The target is an archaeal protein with a DNA-binding domain of the AbrB/MazE/SpoVT family, and the sequence used here may be just one domain of it. The site is a patch of strands with neighbouring loop and helix residues, and the binder is a nanobody.

Target sequence: MYFVERIQAQGPRQRKIAVPKKFWNEFPIGSYVKISLINEPDLFFVDRVQAQGKLQRRIPVPHKFWGEFPIGTFLKIEIMRRAP

Starting nanobody: QVQLQESGGGLVQAGGSLTLSCAVSGLKYKASAMGWFRQAPGKEREFVAAINFRDGSTYYTDSVKGRFTISRDNAKNTVFLQMNSLKPEDTAVYYCAAAPGLDVFPLDSEKLYNYWGQGTQVTVSS

Modelled complex:
Amino acid sequence: MYFVERIQAQGPRQRKIAVPKKFWNEFPIGSYVKISLINEPDLFFVDRVQAQGKLQRRIPVPHKFWGEFPIGTFLKIEIMRRAP
Amino acid sequence: QVQLQESGGGLVQAGGSLTLSCAVSGLKYKASAMGWFRQAPGKEREFVAAINFRDGSTYYTDSVKGRFTISRDNAKNTVFLQMNSLKPEDTAVYYCAAAPGLDVFPLDSEKLYNYWGQGTQVTVSS
């Protein structure tokens, strides 16, 4: 199971990938996800699905990876390990 | 074309030793981690051992701790599995796997690894 989304700014010091509500059942909070460039599948990082209040879920983009993943980049987000 | 080449499998008596090796070629980027998984007949493939190429840390499934040692060639995308005190329960096809990504956790997850070898048979007779 995967979805495609782009990186968005979250203020001047953070970047995120939103998890669309239609995928929330397949991407529970706390799940590990593999995040890769669409055209470079070997360029990936791993993170966890986080709550952002009650109305949003996100995946953070760590600052150390911003060079490889500019704002507006489309990514493949694949479930890696589903949270219990 | 990315290729992984396992070698070193074979038949060995219980209590014996084998060394498996695996080299990966054709990667655009150096591997960030490599690992070994195994599949016994009629069972699901299971994690055995992995090494993080960035910091040298190693991880093992509980049943092989103290008997198996994973190591790497520092200059190459090559990994070794030294298997000592072999038991019949270690009989399986052993698969090498490579993870080229920026992150290397969780090392025991098959989905971390983009590339897999064809496997090498290890048979431990009693």

Residues are numbered sequentially along each chain, not by an antibody scheme. Every structure and binding outcome here comes from prediction rather than experiment.

The target offers hydrophobic side chains such as F44, V46, F65 and M80, alongside the charged K34, E40, D42 and R81. The nanobody meets them mostly with its CDR3 loop, while K28 in CDR1 forms a salt bridge to target E40. Each mutant is built on, and compared with, the best design so far, called the template.

## Mutant 1: L112Q

L112 in the binder's CDR3 rests against target F44 and M80. Changing it to glutamine is predicted to weaken binding severely. No reliable binding pose emerges, so there are no new contacts to inspect. A polar amide is probably a poor substitute for leucine beside these hydrophobic side chains.

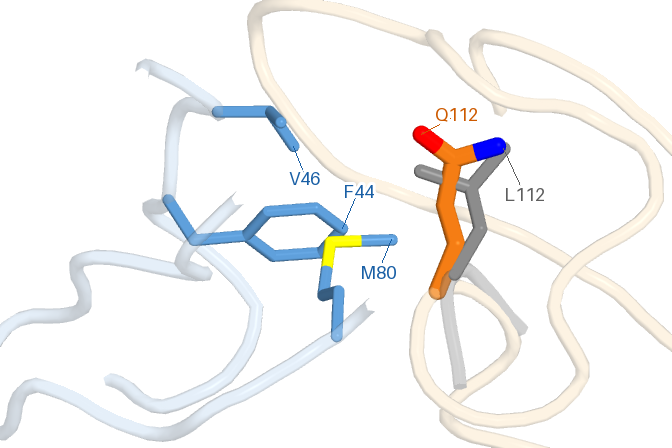
L112Q, with the old side chain in gray, the new one in orange, and target F44, V46 and M80 in blue. The close-ups each come from a single predicted structure, whose polar contacts are dashed; a bond that most other predictions lack is treated as absent in the text.

## Mutant 2: N114R

Arginine replaces CDR3 residue N114, which hydrogen bonds to target K34, D42 and the backbone of P41. The mutant is a far poorer predicted binder and cannot be placed on the target with confidence. Arginine may be too long to reproduce asparagine's hydrogen bonds, and it would bring a positive charge close to target K34.

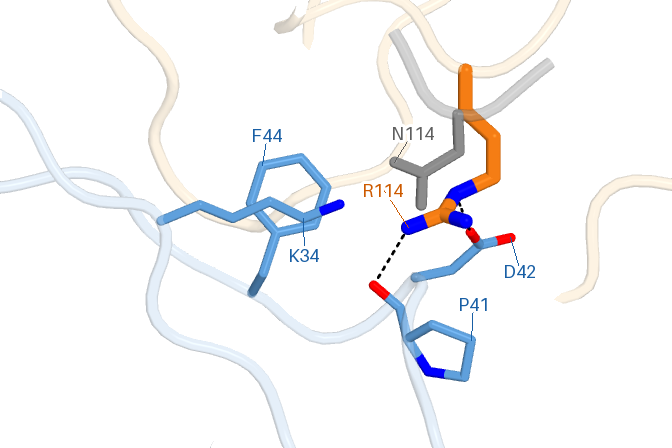
N114R beside target K34, P41, D42 and F44.

## Mutant 3: P100Y

P100 in CDR3 lies against target D42 and F44. With tyrosine here, predicted affinity is lower. The new ring touches D42 but not F44, and binder K28 loses its salt bridge to target E40. Proline's compact shape and restricted backbone may both help seat the loop.

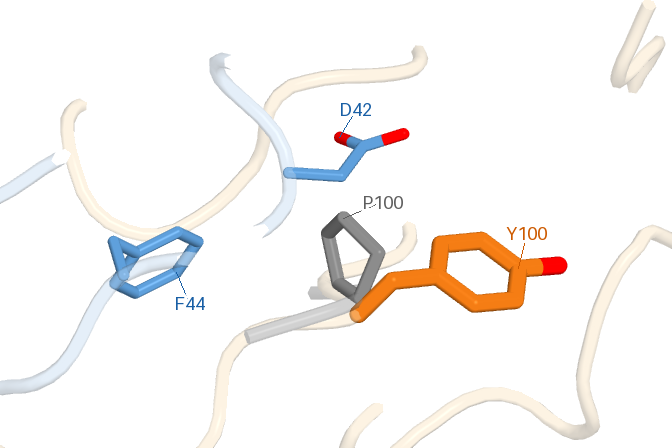
P100Y with target D42 and F44.

## Mutant 4: L102M

CDR3 residue L102 nestles among target L43, F44, F65, E68 and F69, and its backbone hydrogen bonds to that of F44. Methionine in its place is predicted to be neutral, so the template keeps leucine. M102 retains these interactions except the one with L43, and binder Y29 now touches target D42. A flexible hydrophobic chain of similar size seems able to do much the same job.

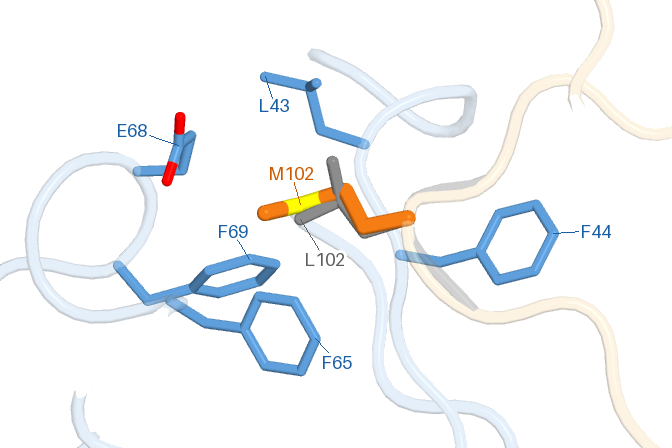
L102M among target L43, F44, F65, E68 and F69.

## Mutant 5: L112Y

This mutation puts tyrosine in place of binder L112, the leucine against target F44 and M80. Predicted affinity is much lower, and the modelled complex has no dependable arrangement. Tyrosine offers plenty of nonpolar surface, so the trouble may be its rigid bulk or its polar hydroxyl.

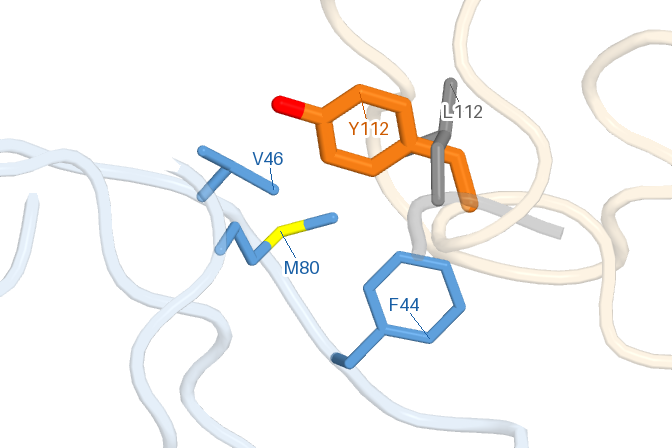
L112Y next to target F44, V46 and M80.

## Mutant 6: K111S

K111 in CDR3 touches target M80, hydrogen bonds to the backbone of target I79, and uses its own backbone to bond with target K34. Shortening it to serine leaves predicted affinity about the same, and lysine stays in the template. Only the K34 bond survives, while binder Y29 gains contact with target D42. The lysine side chain apparently contributes less than its contacts suggest.

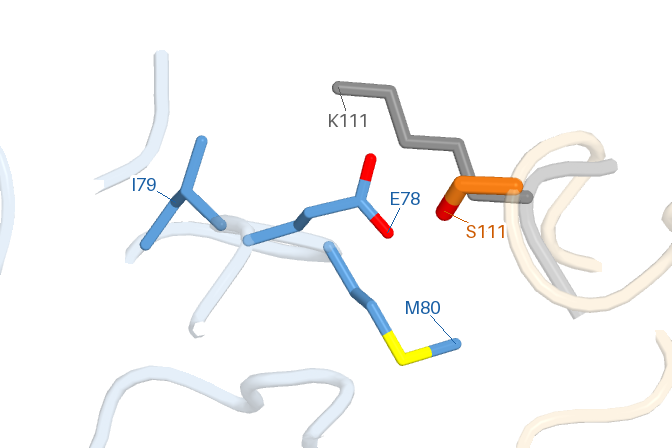
K111S near target E78, I79 and M80.

## Mutant 7: P106W

Tryptophan replaces CDR3 residue P106, which sits against target M80 and R81. The mutation is predicted to be strongly deleterious. W106 keeps R81 but trades M80 for target Y32. Meanwhile binder F105 loses Y32, and binder D103 loses both its packing and its hydrogen bond with target V46. The large ring seems to make room for itself at its neighbours' expense.

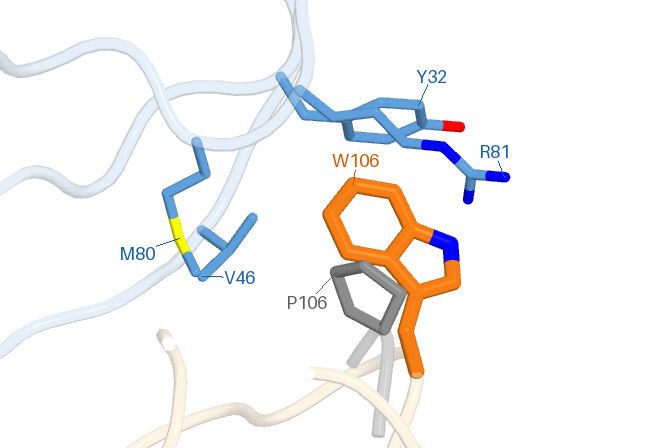
P106W with target Y32, V46, M80 and R81.

## Mutant 8: L27M

L27, in the binder's CDR1, only grazes target D42. With methionine here, the nanobody is a better predicted binder, and it becomes the new template.

M27 itself makes no consistent contact with the target. Elsewhere, binder Y29 settles against target D42, binder P106 exchanges target M80 for Y32, and binder D103 stops packing against target V46. An indirect effect on how the loops sit is plausible, but these contacts do not clearly explain the gain.

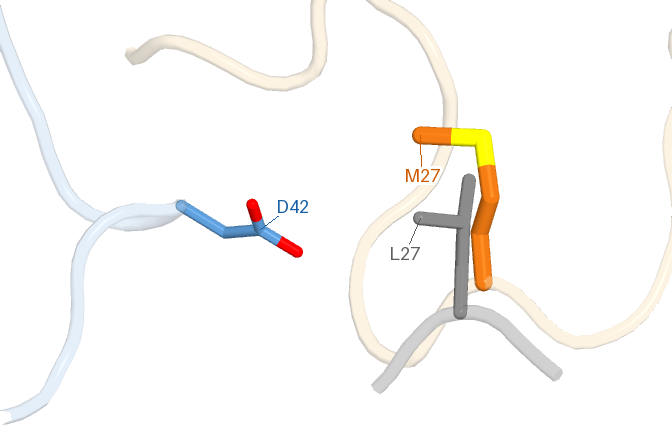
L27M and target D42.

## Mutant 9: K111R

On the L27M template, arginine replaces binder K111, which bonds with target K34 and I79 and touches M80. The swap is predicted to be neutral and is not carried forward. R111 preserves those interactions and adds packing against I79. As with serine, the side chain seems to matter little, perhaps because the bond to K34 comes from the binder's backbone.

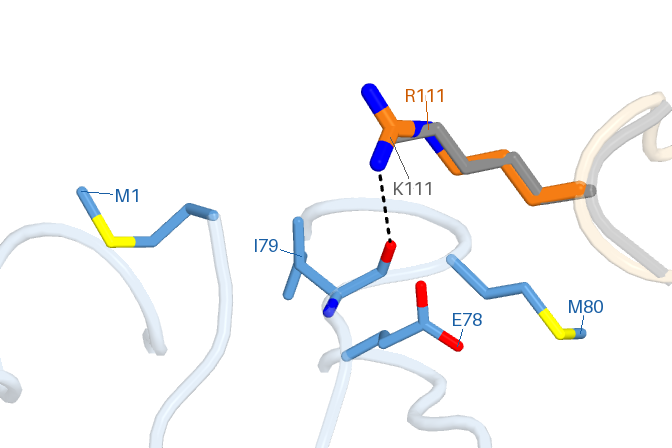
K111R alongside target M1, E78, I79 and M80.

## Mutant 10: P100V

Valine takes the place of binder P100, the proline against target D42 and F44. This is predicted to weaken binding greatly, and no trustworthy pose is found. Valine is close to proline in size, so bulk alone cannot account for both this result and the tyrosine one. More likely, the loop relies on the way proline's ring constrains its backbone.

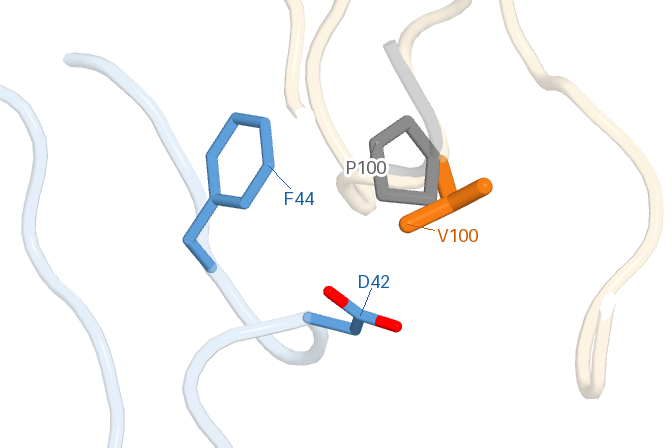
P100V beside target D42 and F44.

## Mutant 11: L112Q

Glutamine again replaces binder L112 against target F44 and M80, now with L27M present. Predicted affinity is lower than the template's. This time there is a pose to examine: Q112 still touches both residues, and binder S109 gains a hydrogen bond to target R81. Reaching the same neighbours is apparently not enough when a polar group stands in for a hydrophobic one.

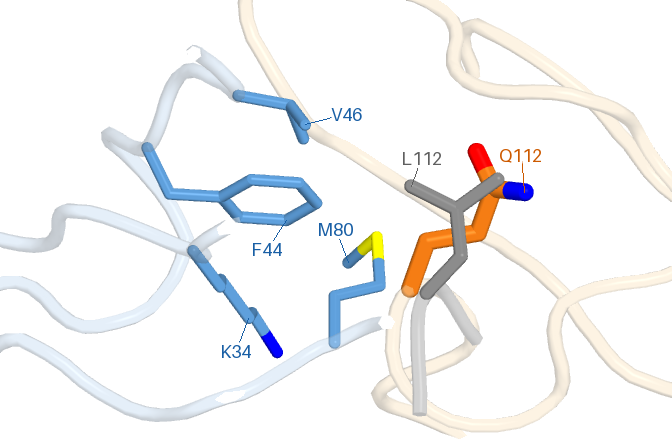
L112Q with target K34, F44, V46 and M80.

## Mutant 12: D103N

In the template, CDR3 residue D103 leans on target F45 and F65. Asparagine, which has nearly the same shape but no charge, is predicted to strengthen binding, and the template becomes L27M/D103N.

N103 keeps those contacts, packs against target V46 and hydrogen bonds to its backbone, restoring interactions that aspartate makes in the starting design. A neutral amide is probably easier to bury on this hydrophobic surface. It can also donate a hydrogen bond, which a charged carboxylate cannot.

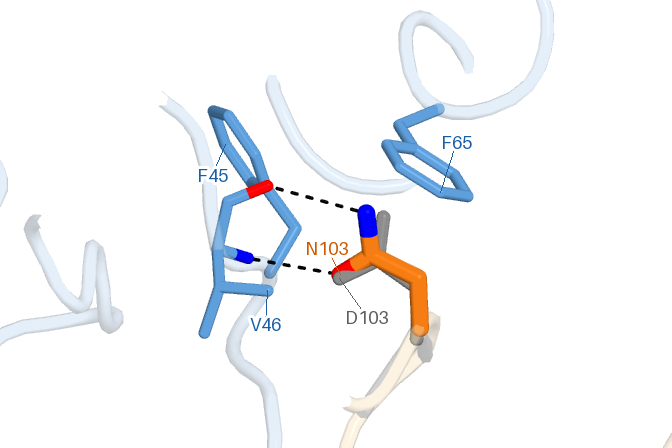
D103N against target F45, V46 and F65.

## Mutant 13: K111R

The lysine-to-arginine swap returns on the L27M/D103N template, where binder K111 still engages target K34, I79 and M80. Predicted affinity is essentially unchanged, so lysine remains. Arginine reproduces the same hydrogen bonds and packing, which suggests that the two long, positive side chains are interchangeable here.

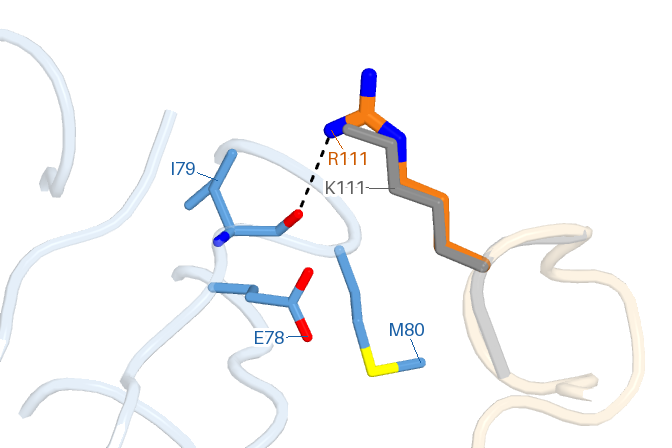
K111R next to target E78, I79 and M80.

## Mutant 14: G101P

G101 in CDR3 makes only glancing contact with target D42 and F44. Replacing it with proline gives a poorer predicted binder. P101 does rest on F44, but binder L102 loses target E68, binder P106 loses target Y32, and binder N114 loses its bond to the backbone of target P41. Glycine may permit a loop shape that proline cannot adopt.

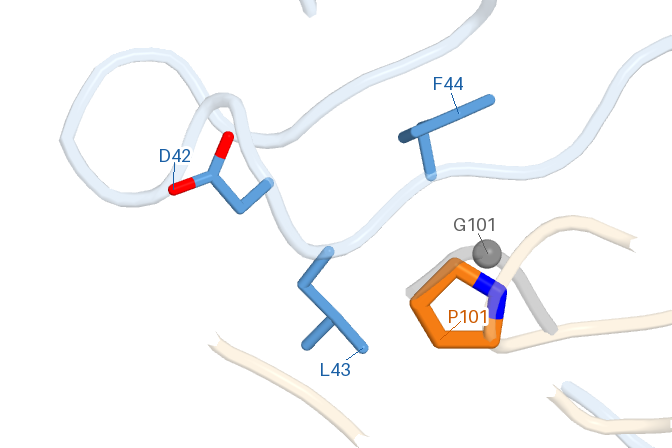
G101P near target D42, L43 and F44.

## Mutant 15: A99I

Isoleucine replaces A99, a small CDR3 residue that just brushes target F44. The mutation is predicted to be highly deleterious. I99 packs against F44 and binder P106 regains target M80, but binder Y29 and F105 lose their contacts with target E40 and V46, respectively. The branched side chain may push the loop out of position, although the contacts hardly explain so large a drop.

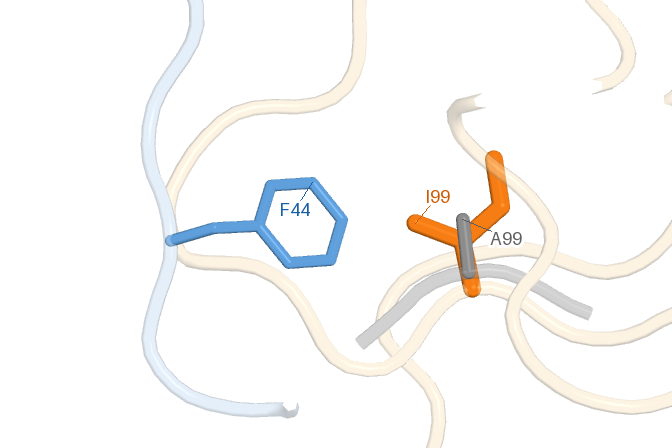
A99I and target F44.

## Mutant 16: P106L

Binder P106, which now lies against target Y32 and R81, becomes leucine. The predicted effect is neutral, and the template keeps proline. L106 holds both contacts and reaches target M80, while the backbone of binder L112 gains a bond to target K34. In exchange, binder L102 and N103 stop packing against target L43 and V46, respectively. These shifts may cancel out, and the earlier tryptophan result looks more like a matter of size than a need for proline.

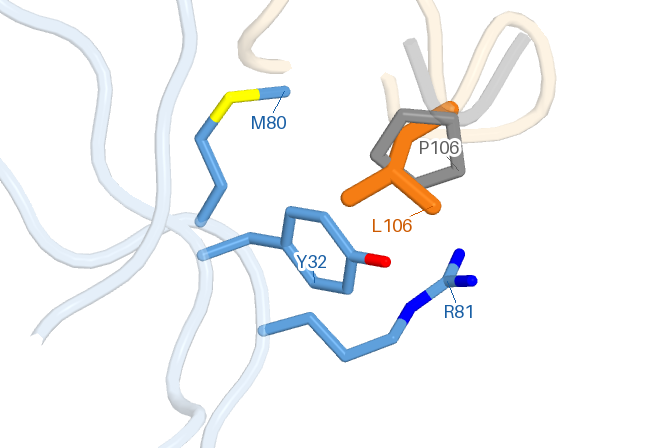
P106L with target Y32, M80 and R81.

## Mutant 17: L102W

Tryptophan replaces binder L102 amid target L43, F44, F65, E68 and F69. The result is a much poorer predicted binder. W102 keeps the backbone hydrogen bond to F44 but no longer packs against that residue, which binder V104 now touches. Binder N103 loses its packing with target F45 and V46, and binder Y29 loses target E40. A space that accommodates leucine or methionine is probably too tight for a rigid double ring.

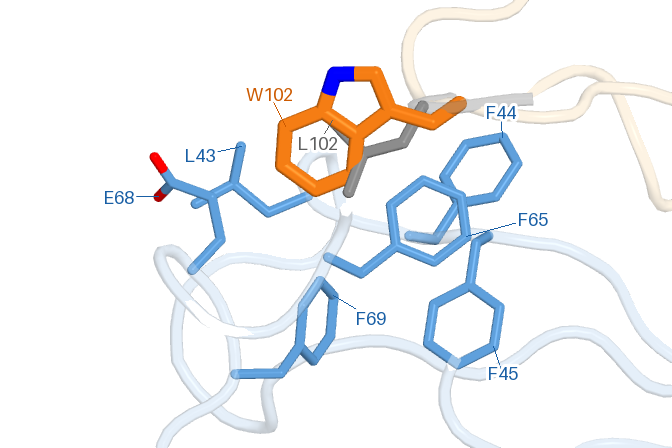
L102W among target L43, F44, F45, F65, E68 and F69.

## Mutant 18: F105V

F105 in CDR3 touches target Y32 and V46. Trimming it to valine is predicted to be neutral, and the mutation is not kept. V105 loses Y32 but stays against V46, so a smaller hydrophobic side chain appears to be sufficient.

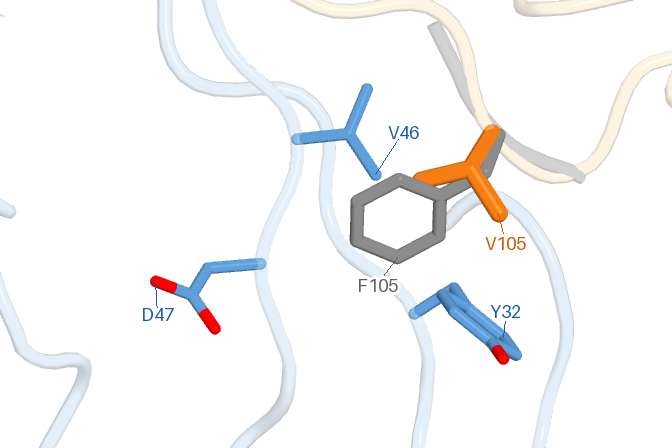
F105V beside target Y32, V46 and D47.

## What the target wants

The best design overall is L27M/D103N. It is a far better predicted binder than the starting nanobody, and its interface is modelled with confidence.

Final nanobody: QVQLQESGGGLVQAGGSLTLSCAVSGMKYKASAMGWFRQAPGKEREFVAAINFRDGSTYYTDSVKGRFTISRDNAKNTVFLQMNSLKPEDTAVYYCAAAPGLNVFPLDSEKLYNYWGQGTQVTVSS

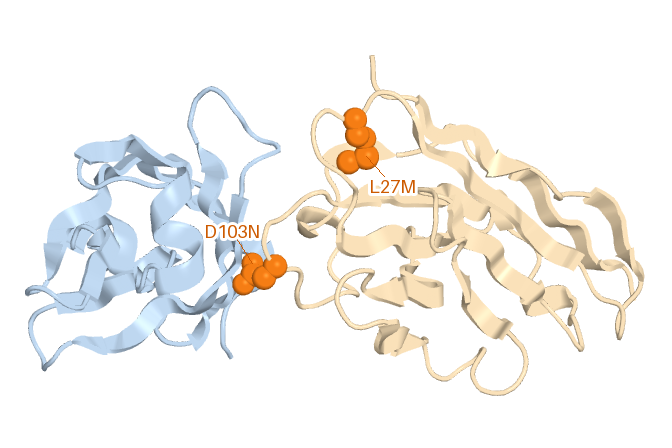
The whole final complex, with the target in pale blue, the binder in pale orange, and the binder's M27 and N103 side chains as orange spheres.

The predictions favor a CDR3 that lays medium-sized hydrophobic side chains around target F44. Binder position 102 takes leucine or methionine, reaching toward target F65 and F69 while its backbone pairs with that of F44. Position 112, against target F44 and M80, prefers leucine to glutamine or tyrosine.

For polar contacts, the predictions favor asparagine over aspartate at binder position 103, by the backbone of target V46, and over arginine at 114, by target K34, P41 and D42. The final model also has salt bridges from binder K28 to target E40 and from binder D108 to target R81, plus a hydrogen bond from binder Y115 to target D42, though no mutant tests their importance. Methionine is favored at binder position 27, probably for an indirect reason.

There is some freedom in the binder at 111 (lysine, arginine or serine), 105 (phenylalanine or valine) and 106 (proline or leucine). The predictions argue against tryptophan at 102 or 106, and for leaving the compact A99, P100 and G101 stretch intact. On this target, a new contact from a bulkier or stiffer residue is not expected to help if it unsettles the rest of the loop.